Shaping a minibinder for an archaeal acetate-CoA ligase

An isoleucine on a β-strand offers a greasy foothold on our target, the alpha subunit of archaeal ADP-forming acetate-CoA ligase II (possibly just one domain of it). Loops and helices make up the rest of the site. Every structure here is computed, and every outcome is judged from those models rather than measured.

Target: MNVAVIGASADRKKYGNKAVRAWIAAGHSVYPVNPKENEIEGIRCYKSISEIPVNVDVATLYLPPSAAVLALDQIAEKKVGLVYVNPGVESPELSAKGKTLKLRLINACSILAAGQDPEKL

Starting binder, 89 residues: GLSKKEELALSFGPYFNGNIEDAENFALTIDVLINILEKIGSSKKMIDDFKKLKEKVLKAKSEKELKKLQKEYIKLRKKYYKKGKKYYQ

In silico complex, binder last:
């Protein structure tokens, strides 16, 4: 699958970096998104999900709740099939907007959902 | 006690409500948790508790029922693990 990691990080101690490495290890094509980074883990980092040149099957959010709400517009425009809302990203506004945009939002640790162990990354 | 993977699977933020717009999304959210817990090798009791709740969600016929089941889901997760995390920091 094509997986966008939104809020990806260059810091290997952060979950936004562990997620990039986890979804690669699970055998997926990974597209890091962070407007402040050009490259993460040797992979081109995109400024927004809109700039990813392929269809995106899964998006996984590592953003503060307010930033995650703003990101949903571009995620919906990209027609992403499934969006992981990782611990701490949730908000009432996110859930309400996701319903309005008809997005499939799943509250879960996406690293564990990919069959990977955050403690070993 | 829970394994560290179980703690991470059951972690949530301050506003965790199962992210439920309808019964299908709620059931899918519970399924993702069940699949994680099965891969980790969690207790049959814990997995069965969540499977029973998923069955109730699939049978729900109103938003009022779904909201009640959201509260049950949050209570069930907290029964097993009460702490939350912020993965974006």
């Amino acid at each position: 699958m094509n997986v966008a990691v939104i809020g990806a990080s260059a810091d290997r101690k952060k979950y936004g970096n562990k997620a990039v490495r986890a979804w690669i290890a699970a055998g997926h094509s990974v597209y890091p998104v962070n407007p402040k980074e050009n490259e993460i883990e040797g992979i081109r980092c995109y400024k927004s999900i809109s700039e990813i040149p392929v269809n995106v099957d899964v998006a996984t959010l590592y953003l503060p709740p307010s930033a995650a709400v703003l990101a949903l517009d571009q995620i919906a425009e990209k027609k992403v099939g499934l969006v992981y809302v990782n611990p701490g990203v949730e908000s009432p506004e996110l859930s309400a907007k996701g319903k309005t945009l008809k997005l499939r939002l799943i509250n879960a640790c996406s690293i564990l959902a990919a069959g990977q162990d955050p403690e070993k990354l | 006690g829970l394994s560290k993977k179980e703690e991470l699977a059951l972690s949530f933020g301050p506003y965790f409500n199962g992210n439920i717009e309808d019964a299908e999304n709620f059931a899918l959210t519970i399924d993702v948790l069940i699949n994680i817990l099965e891969k980790i090798g969690s207790s049959k009791k814990m997995i069965d508790d969540f499977k029973k709740l998923k069955e109730k969600v699939l049978k729900a016929k109103s938003e009022k029922e779904l909201k009640k089941l959201q509260k049950e889901y949050i209570k069930l997760r907290k029964k097993y693990y009460k702490k939350g995390k912020k993965y974006y920091q």

Swaps always refer to the binder. Each mutant is built on the best design so far and compared with it.

What does E21G/N25V/Y87L do? Result: it ranks far lower. In helix 2, G21 gives up the target's K99, while V25 rests against its R104. In helix 5, Y87 nestles among the target's Y15, Y62, N86, P87 and C109, but leucine holds none of them, and the binder shifts. Losing that broad ring plausibly contributes.

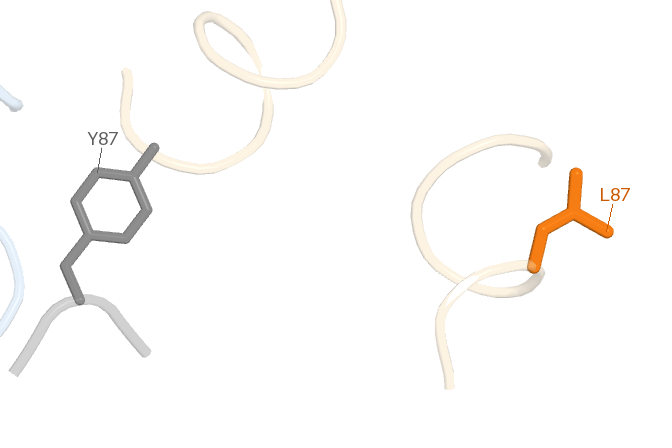
Y87L with the old binder laid onto the new pose, old side chain gray and new orange; target residues, blue in these close-ups, are too distant to draw here. Dashes in these pictures mark polar contacts in a single prediction; the description keeps to bonds found in a majority of the models.

How does T29N/L53V fare? Result: predicted binding is stronger, and both swaps are kept. T29, in helix 2, only grazes the target's strand. Asparagine hydrogen-bonds to the backbone of target L105 and N107 and lies against I106. Its amide suits exposed backbone and is the likelier cause, since position 53, in helix 3, makes no lasting contact either way.

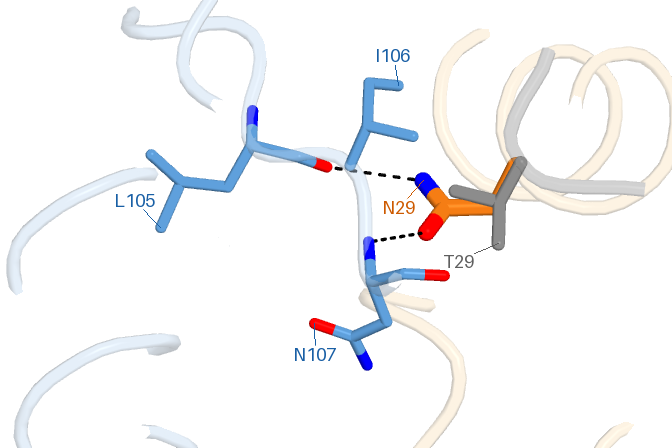
T29N beside target L105, I106 and N107.

What about A9M/N19G? Result: the mutant ranks lower. In helix 1, methionine reaches the target's A108, C109 and L112, where alanine only brushes L112. But glycine erases the hydrogen bonds from loop residue N19 to target S95, N107 and the L105 backbone, and the binder moves. That loss may outweigh the added packing.

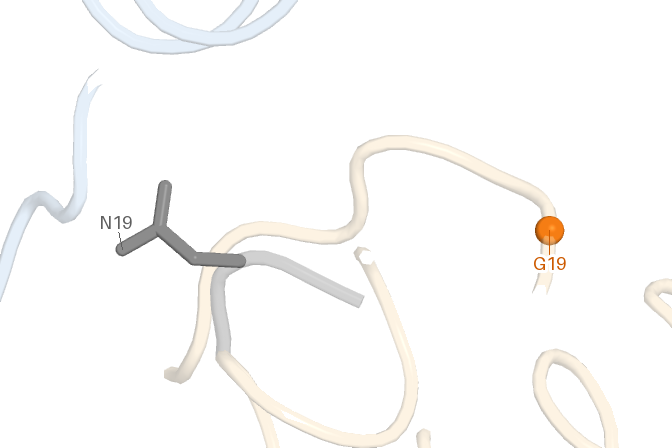
N19G, with the old binder laid onto the new pose and no target residue near enough to draw.

Where does F12Y/F16G/N25D land? Result: it is expected to reduce affinity. Loop residue F16 leans on the target's E90 and N107, whereas glycine only skims E90. Y12 and D25 offer little contact, much like their predecessors. Binder N19 also loses its bonds to target S95 and L105, so the loop may have loosened.

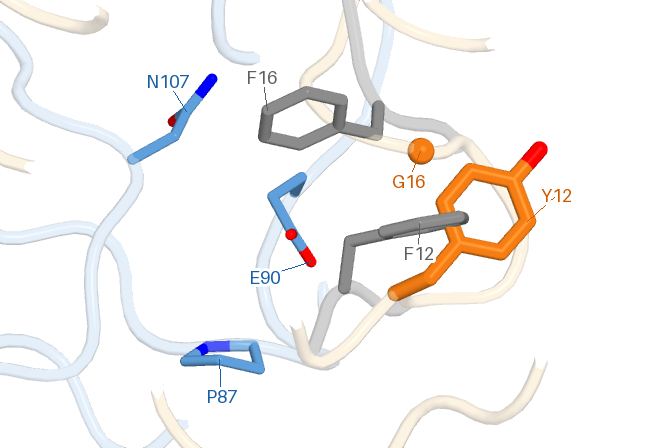
F16G and F12Y with target P87, E90 and N107.

What comes of N19K/L28F/Y88R? Result: predicted binding is much weaker. Lysine keeps none of N19's hydrogen bonds, and arginine, near the binder's tail, drops Y88's contact with target Y62. In helix 2, F28 adds the target's L82 to R104 and I106, but the binder shifts. Losing the N19 amide is again a suspect.

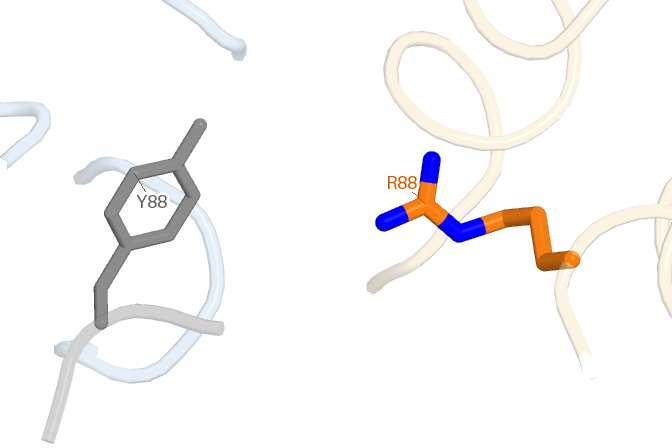
Y88R, with the old binder laid onto the new pose and no target residue in drawing range.

How does I20F/E21D compare? Result: it ranks lower. Position 20, in helix 2, stays off the target. The shorter D21 forms a salt bridge with target K99 but loses E21's backbone bond to it and its contact with S95. Binder N17 and N19 also let go of S95, perhaps costing more than the charge pair returns.

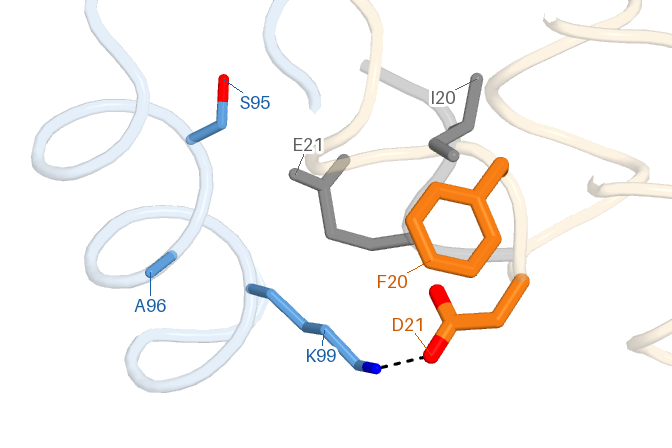
E21D and I20F near target S95, A96 and K99.

What happens with F12G/G13K/I20L? Result: the trio is expected to enhance affinity and is carried forward. In the loop, K13 keeps glycine's backbone hydrogen bond to target E90, adds one to N107 and lies against E90. G12 remains marginal and L20 stays clear, while binder F16 leaves the interface. The new bond may explain the gain, though no swap is tested alone.

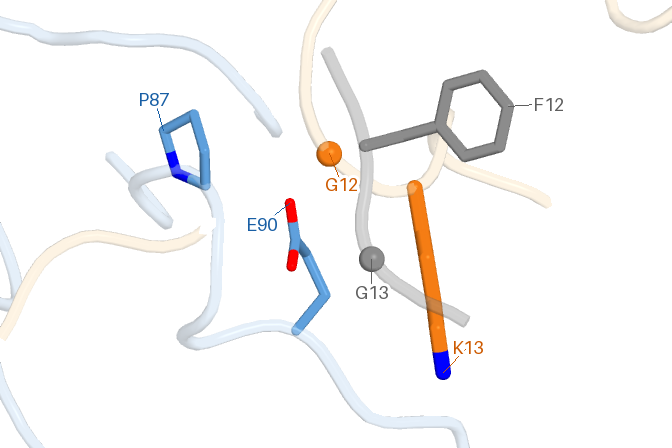
G13K and F12G by target P87 and E90, with the old binder laid onto the new pose.

And K5N/N29M/Y88F? Result: predicted binding is weaker. In helix 1, N5 stays against target L112 and turns lysine's contact with D117 into a hydrogen bond. Position 88 is now off the target with either ring. M29 still meets target I106, but lacks an amide to bond with the strand's backbone, the likeliest cost.

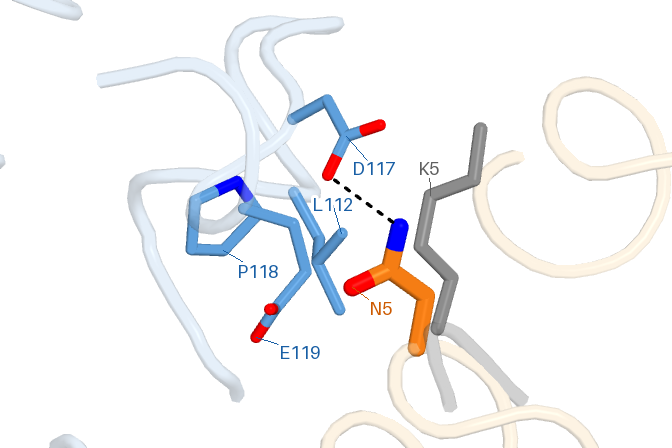
K5N with target L112, D117, P118 and E119.

What does A9L/Y15F bring? Result: a far lower rank. L9, like alanine, makes only glancing contact. In the binder's loop, F15 trades tyrosine's contact with target N107 for E90, S91, P92 and a backbone bond to S95. Binder K13 loses its bond to N107, suggesting an unhelpful loop rearrangement.

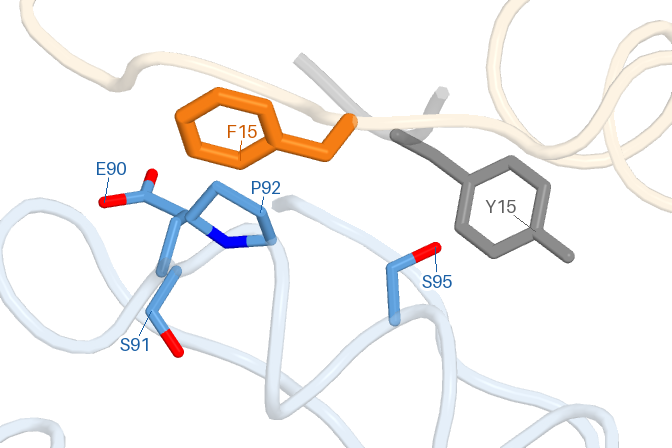
Y15F with target E90, S91, P92 and S95, the old binder laid onto the new pose.

How does E21L/K39V do? Result: it is expected to reduce affinity. Leucine cannot keep E21's salt bridge with target K99. Further along helix 2, valine loses K39's hydrogen bond to the backbone of target A113. Either lost polar link could be responsible.

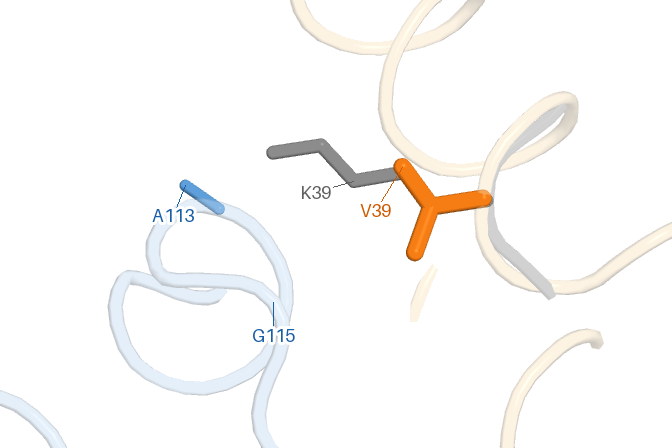
K39V near target A113 and G115.

What about Y15F/D49E? Result: this mutant ranks lower. F15 again leaves the target's N107 for E90, S91, P92 and S95, while position 49, in helix 3, stays out of contact. Binder K85 and Y87 gain contacts, so a simple loss of contact cannot explain it. Y15F is the common suspect in both mutants carrying it.

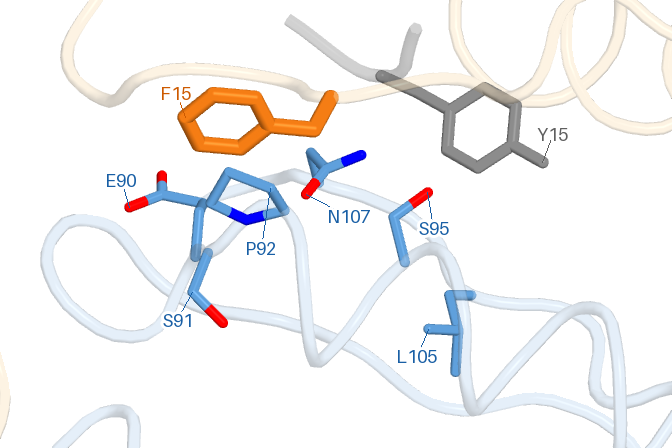
Y15F among target E90, S91, P92, S95, L105 and N107.

Where does P14Q/I36V/Y88L end up? Result: predicted binding is weaker. Loop residue Q14 bonds to the backbone of target N107, which proline only brushes. V36, in helix 2, meets target L112 and A113 as isoleucine does, and L88 stays clear. Binder S11 slips off target P87, but the contacts give no clear cause.

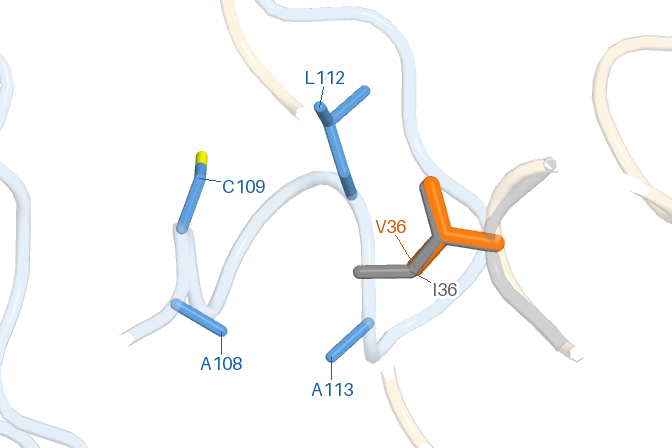
I36V with target A108, C109, L112 and A113.

What follows from L8W/K13H/Y88W? Result: it ranks much lower. In helix 1, tryptophan keeps L8's contacts with target L112 and P118 but exchanges C109 for the target's Y15. H13 retains only the backbone bond to target E90. Previously idle position 88 gains a broad patch around target Y62 and G88, apparently too little to compensate.

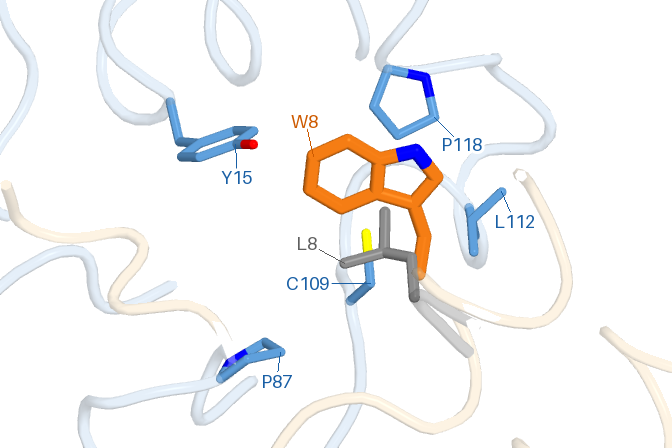
L8W with target Y15, P87, C109, L112 and P118.

How about L28I/N29V/Y88W? Result: it is expected to reduce affinity sharply. I28 keeps the target's R104 but loses I106. V29 touches I106 without asparagine's bonds to the strand, W88 finds no partner, and the binder shifts. Helix 2 has probably lost its anchor.

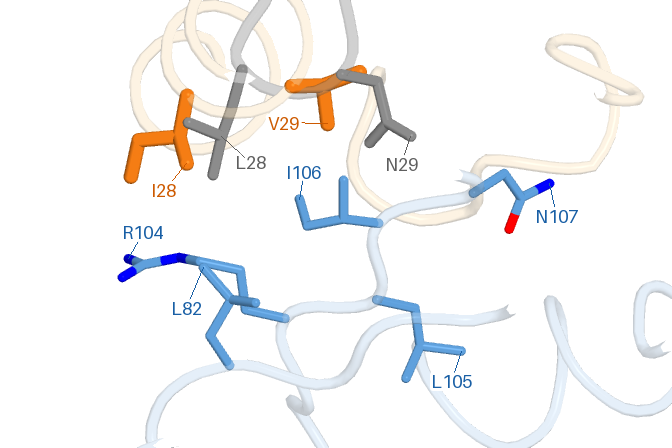
N29V and L28I with target L82 and R104 through N107.

What does E21Y/L28Y/Y88L give? Result: predicted binding is far weaker. Y21 touches target K99 without the salt bridge, and L88 stays clear. Y28 adds target L82 to leucine's contacts, as phenylalanine does, while binder K13 loses its bond to target N107. A ring at 28 may fit poorly despite reaching further.

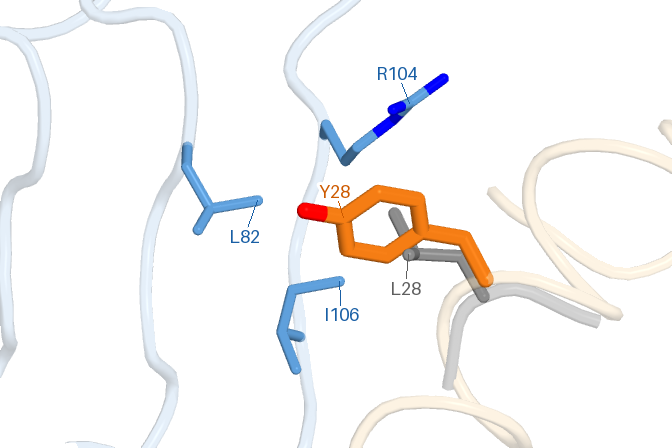
L28Y with target L82, R104 and I106.

How does L8I/F16P/N17V fare? Result: it ranks higher, and all three swaps stay. I8 keeps leucine's contacts with target C109, L112 and P118. Unlike F16, P16 reaches the target, resting on S95 with a backbone bond to K99. Binder Y15 now meets K99, while V17 releases it. Proline may stiffen the loop in a useful shape.

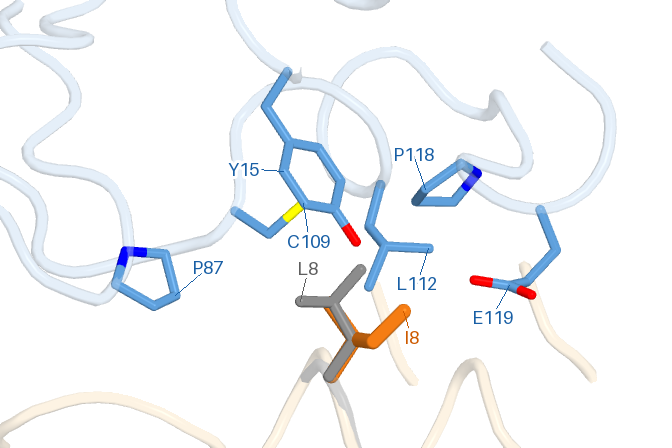
L8I with target Y15, P87, C109, L112, P118 and E119.

That mutant is the overall best. It carries L8I/F12G/G13K/F16P/N17V/I20L/T29N/L53V, ranks far above the start and has a confidently predicted interface.

Final binder: GLSKKEEIALSGKPYPVGNLEDAENFALNIDVLINILEKIGSSKKMIDDFKKVKEKVLKAKSEKELKKLQKEYIKLRKKYYKKGKKYYQ

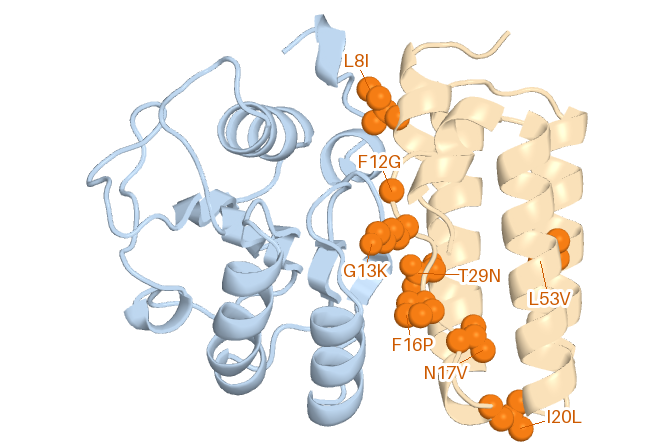
The final complex, target pale blue and binder pale orange, with changed side chains as orange spheres.

So what does this target want? Although the swaps come in groups, the predictions favor an amide at binder position 29 for the backbone of target L105 and N107, with L28 and V32 covering I106. They favor aliphatic side chains at binder 8 and 36 for the patch around target L112, and lysine at 39 for the A113 backbone.

In the binder's loop, they favor K13 with backbone bonds to target E90 and N107, tyrosine at 15 and proline at 16. Target K99 suits a nearby acid, supplied in the final model by binder D22.

The predictions argue against hydrophobic replacements at binder 29, rings at 8 or 28, and phenylalanine at 15. Every mutant altering N19, E21, Y87 or Y88 also ranks lower, so change these cautiously, even though none holds a steady contact in the final model.